# Designing a minibinder against a Deinococcus Nudix hydrolase domain

The target is a Nudix hydrolase domain-containing protein from Deinococcus.

Target sequence: MFRRKDFYVNARAVIEREGEHGREVLLQVRAKPGQPRTLELPGGQLDPFESIPAALRREVMEETGLTVTAFLDDPRATTSSAPGGDVECLTPAFVYQTTRGPVDSVGFFFRVQASGEPLTRGDHAEAPRWVPVRDLRTQVQTRPEDFNWLTLAALRHLYAHPWADA

Starting binder sequence: MDVSGMSEDEKFELKKKLRREMRQQSKRLQMELAEQGVSRREIRRALRRFMREFKEKNAGFFSEEEFEDLVRRIEVDFFDGEPLED

This is the structural model for those sequences.
């Protein structure tokens, strides 16, 4: 008998704005009972048949209270409908895959802009914070333990490639 | 729930809504129990009971396999896939 694999698919957001001190990214604190308090980028699992951009918008709204208003890297999404089903093709900003660890997963990161007021109390998370990209680079380099390990990997990837003049 | 008058598209959309509701209510329950100091093991048991009851109230929308898959996905989200200890 063939069993389903525990394999998880996620959409996650790098939410950016131009702030008083330059470009900023929204981070939230993961403060679940019995777990370390770490900074993380918002996101989560796709539901079955959920469009990847729809999952991203939903997760951003649920976790931060913000509404996604623009994708900074055009996903170039196309849709196709046929008797066999509907398919959406797109390009995320980047993909991650866990290659060792407690959770077998792949995810899609999108760089986005959003509007609205961040929630003052999230799902076990403290209120999200805007962090200047310049300060965030220093924190990633000098205090990597402050970050959730998936978020750390994403930020290291962003800083290893042109993320504009962060 | 009587679904005999629903189109396949309506059933599909309702099923998506029900998954979202189950996840959201599970999250609220987990948060309430954690605030009361309930152990992670007992939280997981309470979540499984809640999700089973939710499935039974909405009979016809989830196969047993789909339900088990959804339970595992919700537990990974809340417990990071780690074995639970007493």
């Amino acid at each position: 008998m063939f069993r389903r694999k525990d394999f998880y698919v996620n959409a996650r957001a790098v939410i950016e704005r131009e702030g008083e001190h330059g470009r900023e990214v929204l981070l939230q604190v993961r403060a679940k009972p019995g777990q370390p308090r770490t900074l993380e980028l918002p996101g989560g699992q796709l539901d079955p048949f959920e469009s990847i951009p729809a999952a991203l918008r939903r997760e951003v709204m649920e976790e931060t209270g913000l509404t996604v208003t623009a994708f900074l890297d055009d996903p170039r999404a196309t849709t196709s409908s046929a008797p066999g089903g509907d398919v959406e093709c797109l390009t995320p900003a980047f993909v991650y895959q866990t290659t060792r660890g407690p959770v077998d997963s792949v995810g899609f990161f999108f760089r986005v802009q959003a509007s609205g007021e961040p929630l003052t109390r999230g799902d076990h998370a403290e209120a999200p914070r805007w962090v200047p990209v310049r300060d965030l680079r220093t924190q990633v380099q000098t205090r990597p333990e402050d970050f959730n390990w998936l978020t750390l990997a994403a930020l290291r990837h962003l800083y290893a490639h042109p993320w504009a003049d962060a | 729930m009587d679904v005999s008058g629903m189109s396949e598209d309506e059933k599909f959309e309702l099923k998506k809504k029900l998954r979202r509701e189950m996840r959201q209510q599970s999250k609220r329950l987990q948060m309430e129990l954690a605030e009361q100091g309930v152990s992670r093991r007992e939280i997981r048991r309470a979540l499984r009971r809640f999700m089973r009851e939710f499935k039974e109230k909405n009979a016809g929308f989830f196969s047993e396999e789909e339900f088990e898959d959804l339970v595992r996905r919700i537990e990974v989200d809340f417990f990071d896939g780690e074995p639970l200890e007493d």

All structures and binding outcomes here are computed predictions, not laboratory measurements.

## The binder's first helix

The first design changes R to E at position 19 and R to T at position 23. This variant is predicted to leave the binder less able to bind. Both positions lie in helix 1, but neither version docks reliably, so contacts cannot explain the loss. The starting sequence remains the baseline, the best design so far, on which new edits are made.

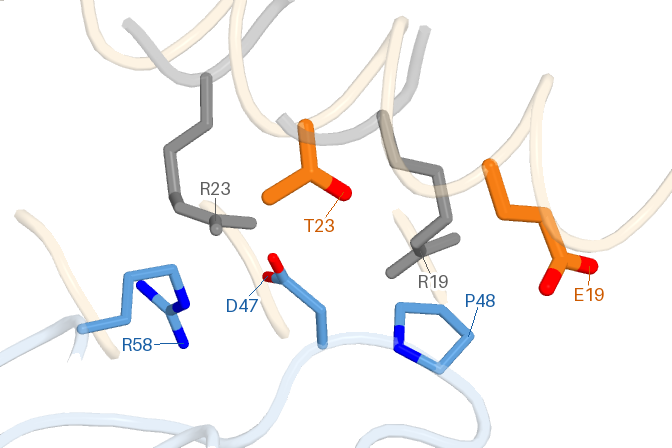
R to E at position 19 and R to T at position 23, with old side chains gray, new ones orange, and target D47, P48 and R58 blue. The close-ups each come from a single predicted structure, whose polar contacts are dashed; the text counts only contacts that most of the models share.

Judged against the baseline, R to T at position 23 with M to E at position 31 confers diminished predicted binding. These helix 1 edits also leave the binder's placement uncertain, and both are dropped.

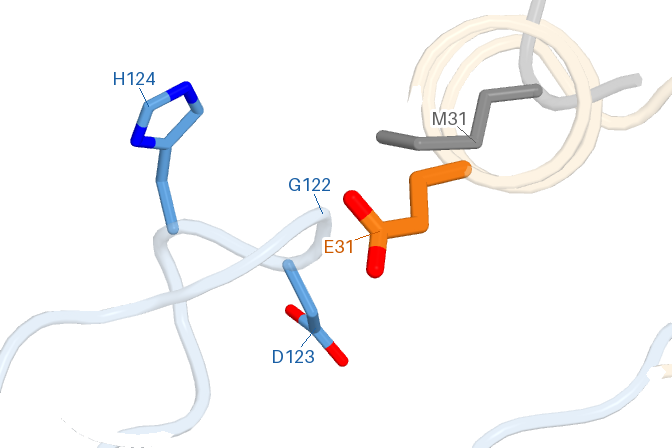
M to E at position 31, with target G122, D123 and H124.

The predicted consequence of R to Y at position 19 is strengthened binding. The binder now takes a defined position, with Y19 resting against target loop residues D47 and P48. Aromatic rings pack well against proline, which may help anchor the helix. This design becomes the baseline.

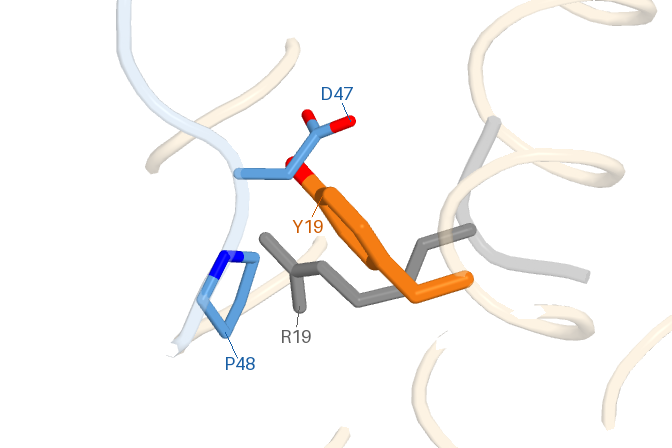
R to Y at position 19, with target D47 and P48.

## Helices 1 and 3 against the target's loops and strands

If K to F at position 16 and R to T at position 73 are introduced, binding is expected to weaken greatly. In the baseline, binder K16 only grazes target P48 and F49, while R73 in helix 3 lies against target Y8 and makes a backbone hydrogen bond to target Q45. The edited binder no longer docks reliably. Either edit could be responsible, and neither is kept.

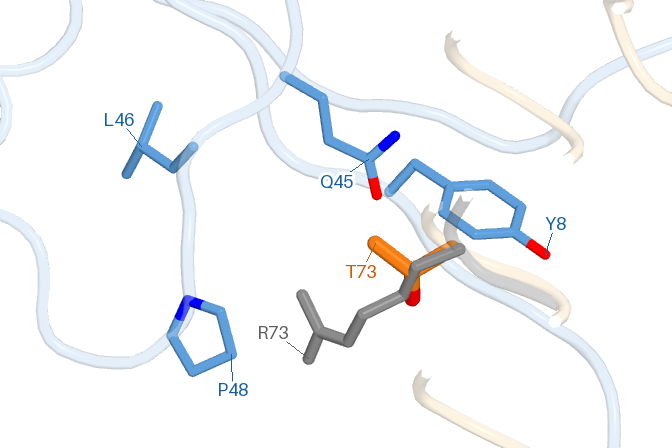
R to T at position 73, with target Y8, Q45, L46 and P48.

The binder is next altered by Q to H at position 30 and F to N at position 78, and its modelled grip tightens. Binder H30 keeps the glutamine's packing against target P33, though here without its hydrogen bond to target H124. Binder N78 only brushes target K32 and H124, whereas the phenylalanine packed against that histidine. Elsewhere, binder D80 gains packing on target K32, while binder K27 loses salt bridges to target E62 and D123. These mixed changes do not readily explain the gain. Both edits carry forward.

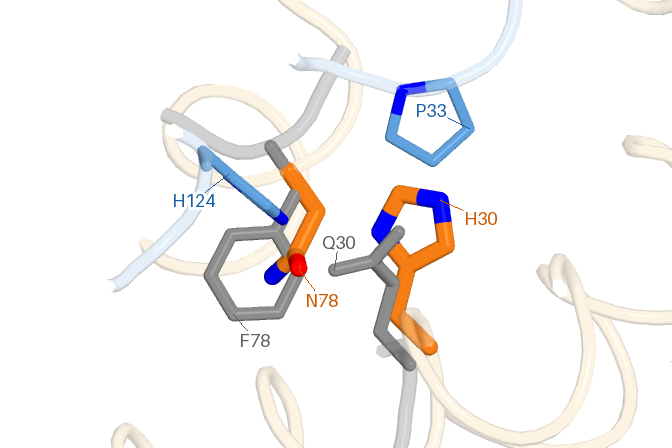
Q to H at position 30 and F to N at position 78, with target P33 and H124.

With R to D at position 44 and R to T at position 73, the predicted hold is looser. Position 44, in helix 2, makes no lasting target contact either way. Binder T73 touches target Y8 but gives up the arginine's contacts with target Q45 and P48, and binder R72 loses its salt bridge to target D6. Threonine's short, branched side chain may seat helix 3 poorly, although the edit is not isolated. The baseline stands.

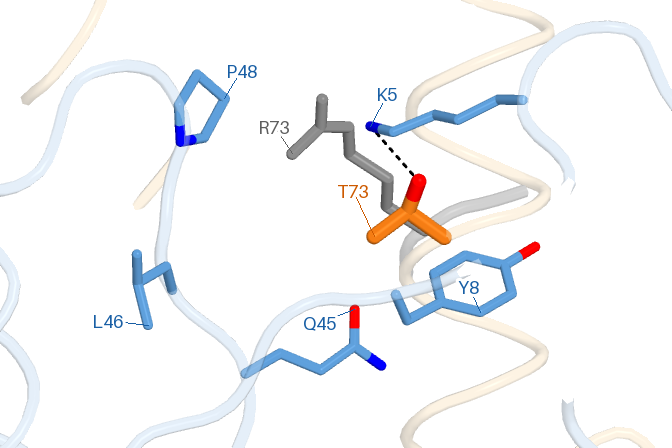
R to T at position 73, with target K5, Y8, Q45, L46 and P48.

The variant with R to E at position 23 is predicted to leave the binder far less able to bind. Binder R23 forms salt bridges with target D47 and E62, despite the positive target R58 nearby. Glutamate makes no stable contact, probably because the acidic pair repels it. Arginine stays.

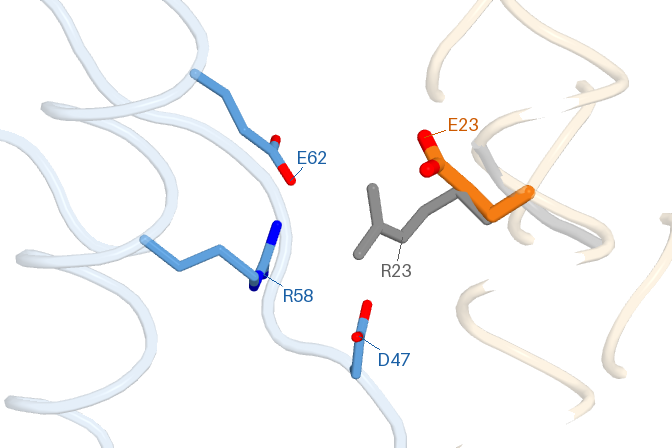
R to E at position 23, with target D47, R58 and E62.

Compared with the baseline, A to L at position 34 with D to K at position 80 gives diminished computed binding. Binder D80, in the loop after helix 3, pairs with target R30 and K32 and hydrogen-bonds to target Q35. Lysine instead reaches target E63 and D123, but brings a like charge close to target R30. The binder shifts, and its position 34 moves from target P33 to H124. The charge reversal is a plausible cause, though leucine may contribute. Neither edit is kept.

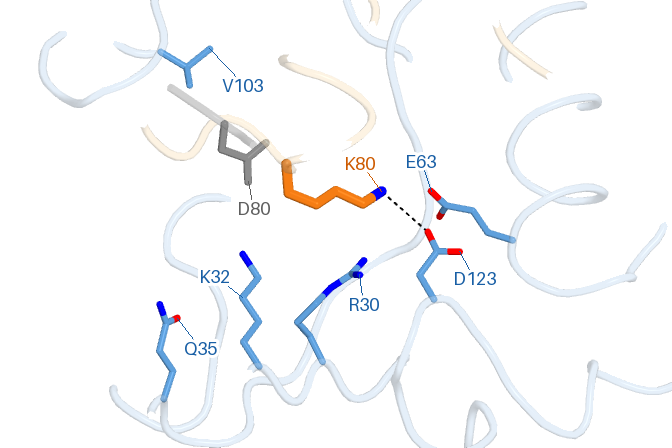
D to K at position 80, with target R30, K32, Q35, E63, V103 and D123.

The expected consequence of E to D at position 35 and V to N at position 76 is stronger binding. Binder D35, in helix 1, forms a salt bridge with target R121, which the glutamate hardly touched. In helix 3, N76 keeps the valine's packing on target Y8 and trades contact with target V103 for a hydrogen bond to target Q45. Either new polar contact may help, and both edits join the baseline.

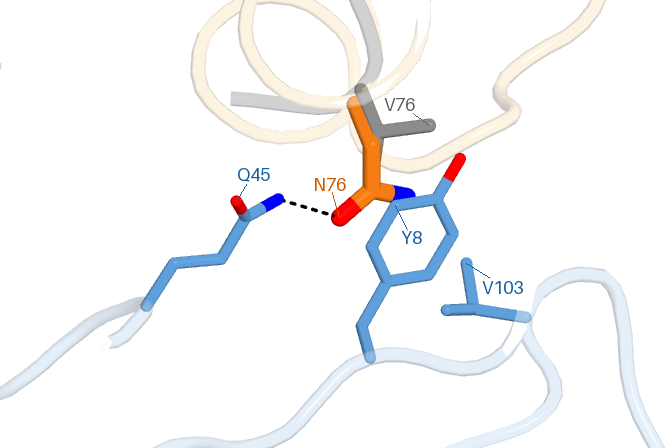
V to N at position 76, with target Y8, Q45 and V103.

If R to I at position 72 and D to W at position 77 are introduced, predicted binding falls sharply. Isoleucine cannot keep the arginine's salt bridge to target D6. Tryptophan removes a like charge near target E59 and packs against target Q45 and H124, but binder R73 and N76 lose their hydrogen bonds to that glutamine. The added bulk apparently does not make up for the lost polar contacts, and the design is set aside.

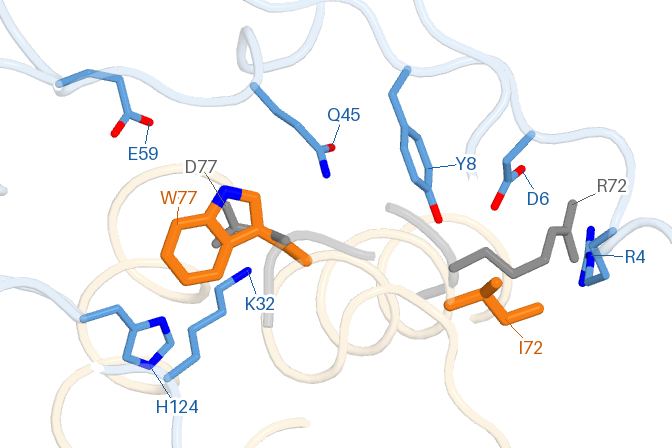
R to I at position 72 and D to W at position 77, with target D6, K32, Q45, E59 and H124 among those drawn.

The binder is altered by K to S at position 27 and E to H at position 85, which loosens its modelled grip. Binder K27 lies along target D123 and H124, whereas the shorter serine offers only a hydrogen bond to the aspartate. Loop position 85 has no persistent contact before or after. Binder R73 and N76 again lose their hydrogen bonds to target Q45, so the cost may extend to helix 3. The baseline is unchanged.

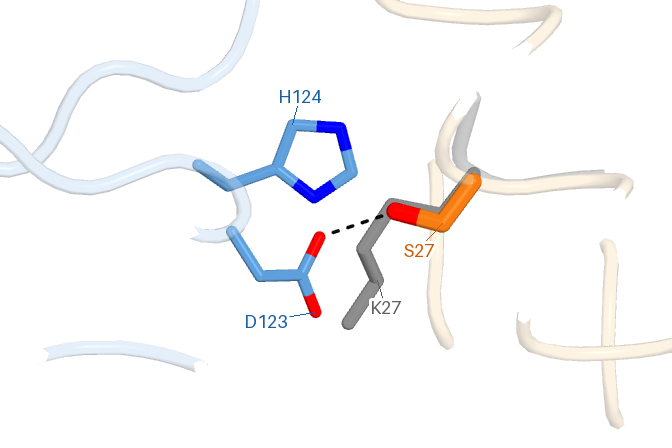
K to S at position 27, with target D123 and H124.

With A to G at position 34 and R to M at position 73, the computed hold is tighter. Glycine touches target P33 less than alanine did. Methionine preserves the arginine's packing on target P48 and backbone hydrogen bond to target Q45, suggesting that a long side chain serves here without a charge. Binder D77 gains a backbone hydrogen bond to target Q45, and binder M31 settles against target D123. The edits cannot be credited separately, and both carry forward.

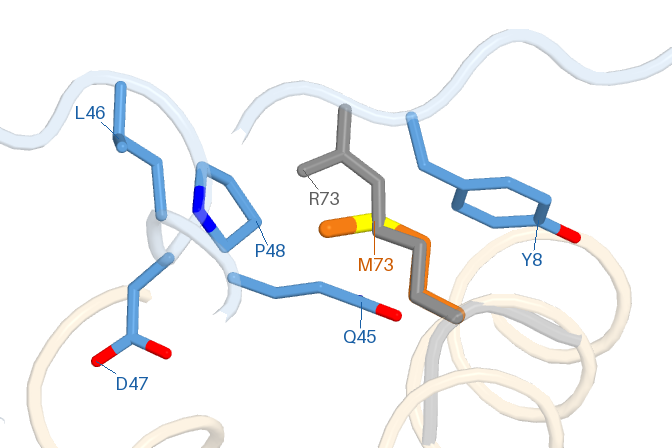
R to M at position 73, with target Y8, Q45, L46, D47 and P48.

## Along the face of helix 1

The variant with Q to R at position 24 is predicted to leave the binder about as able to bind as before. Both side chains merely skim target E62, so the added charge forms no salt bridge. Glutamine is retained.

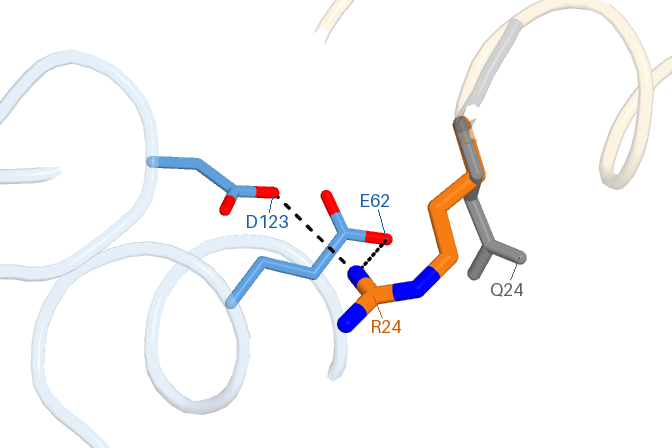
Q to R at position 24, with target E62 and D123.

Judged against the baseline, R to Q at position 23 with M to Y at position 31 confers greatly diminished predicted binding. Neutral glutamine loses the salt bridges to target D47 and E62. Tyrosine engages target R121 in place of the methionine's packing on target D123 and H124, and binder H30 loses the hydrogen bond to target H124 that it makes in this baseline. The result fits the earlier cost of replacing binder R23, though both edits may matter. Both are dropped.

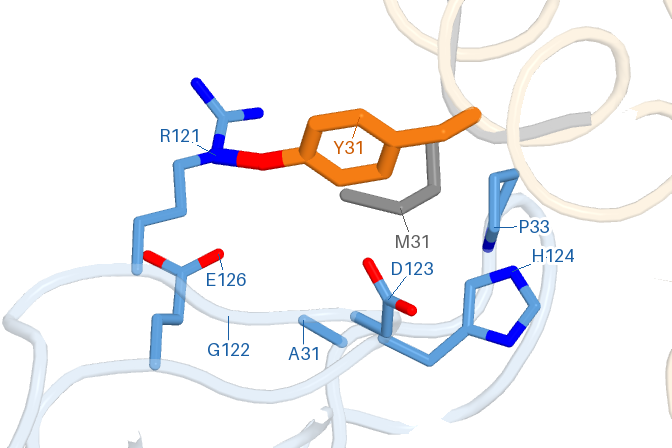
M to Y at position 31, with target residues including R121, D123 and H124.

The modelled consequence of K to R at position 15 is roughly preserved binding. Neither side chain holds a contact with the target, and a new salt bridge from binder K27 to target E62 brings no clear benefit. Lysine stays.

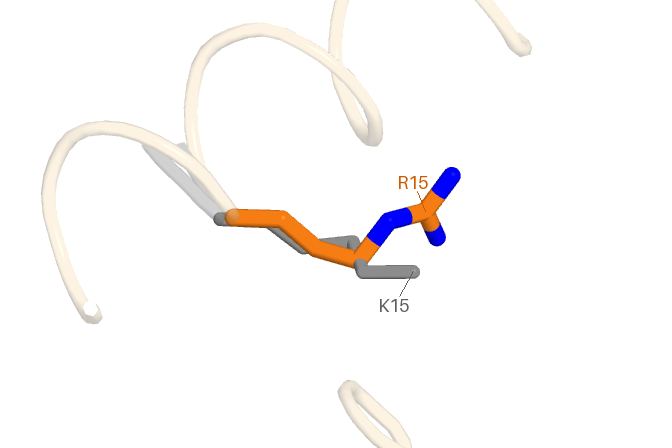
K to R at position 15, with no target residue near enough to draw.

## Around target Q45 and K32

If M to N at position 73 is introduced, binding is expected to weaken. The shorter, polar asparagine scarcely reaches target Q45 and P48, and binder N76 and D77 also lose their hydrogen bonds to target Q45. This single edit suggests that methionine helps seat the neighbouring turn of helix 3. The baseline keeps M73.

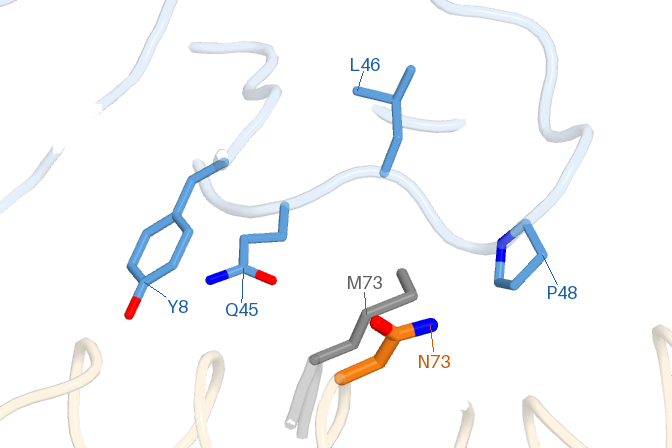
M to N at position 73, with target Y8, Q45, L46 and P48.

The binder is altered by K to I at position 27 and D to P at position 77, and its predicted grip loosens greatly. Isoleucine retains the packing on target D123 and H124, but proline loses the aspartate's backbone hydrogen bonds to target K32 and Q45. The binder shifts, giving up helix 3 contacts with target D6, P48 and Y8. Proline lacks a backbone NH and can distort helices, making it the likelier cause. Neither edit is kept.

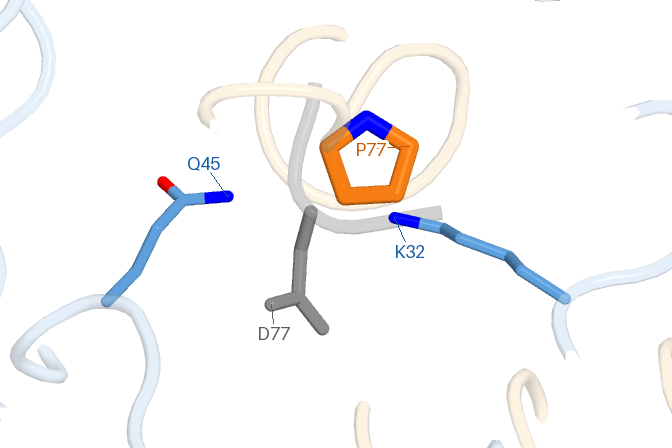
D to P at position 77, with target K32 and Q45.

With H to W at position 30 and G to Y at position 81, the computed hold is far looser. Tryptophan spreads over target K32, P33 and H124 but loses the hydrogen bond to the last, and binder D77 loses its bond to target Q45. Tyrosine finds no stable contact where glycine grazed target P102 and V103. Crowding at position 30 or reduced loop flexibility at position 81 could be responsible. The baseline stands.

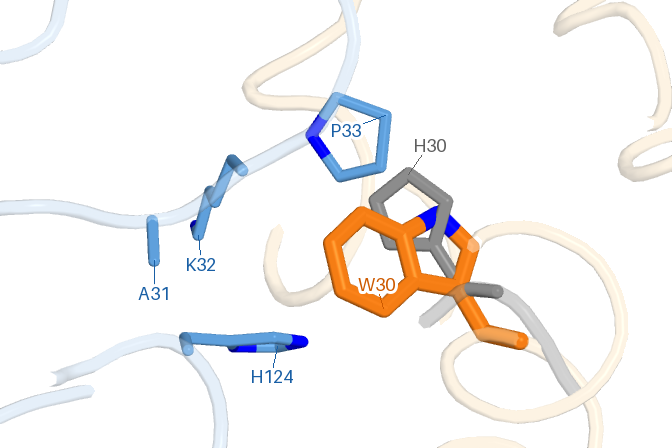
H to W at position 30, with target A31, K32, P33 and H124.

## The whole interface

The best design carries Y19, H30, G34, D35, M73, N76 and N78. It is predicted to bind far better than the start, with a confidently modelled interface.

Final binder sequence: MDVSGMSEDEKFELKKKLYREMRQQSKRLHMELGDQGVSRREIRRALRRFMREFKEKNAGFFSEEEFEDLVRMIENDNFDGEPLED

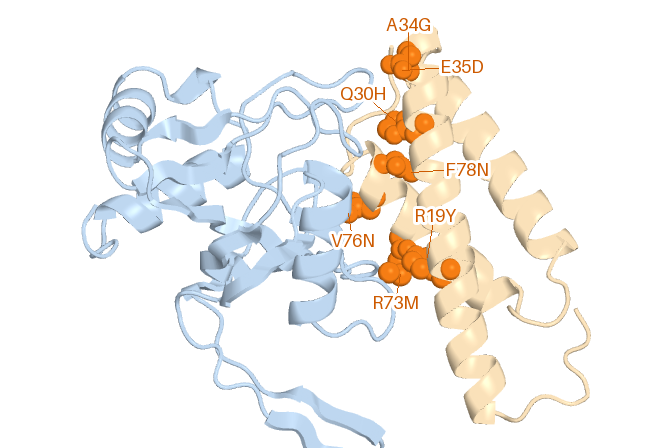
The final complex, with the target pale blue, the binder pale orange, and side chains that differ from the start as orange spheres.

On binder helix 1, the predictions favor tyrosine at position 19 against target P48 and arginine at position 23 to meet target D47 and E62. The long binder side chains K27 and M31 cover target D123 and H124, while binder H30 packs against target P33 and binder D35 pairs with target R121.

On helix 3 and its following loop, they favor a positive residue at position 72 for target D6, a long unbranched one at 73 for target P48, a small polar one at 76 for target Q45, a backbone free to hydrogen-bond at 77, and an acid at 80 for target R30 and K32. Single edits support the preferences at positions 19, 23 and 73, while the rest are inferred from paired edits and contacts.

The predictions argue against removing these complementary charges, shortening the side chain at position 73, placing proline at 77, or adding large aromatic residues at 30, 77 or 81.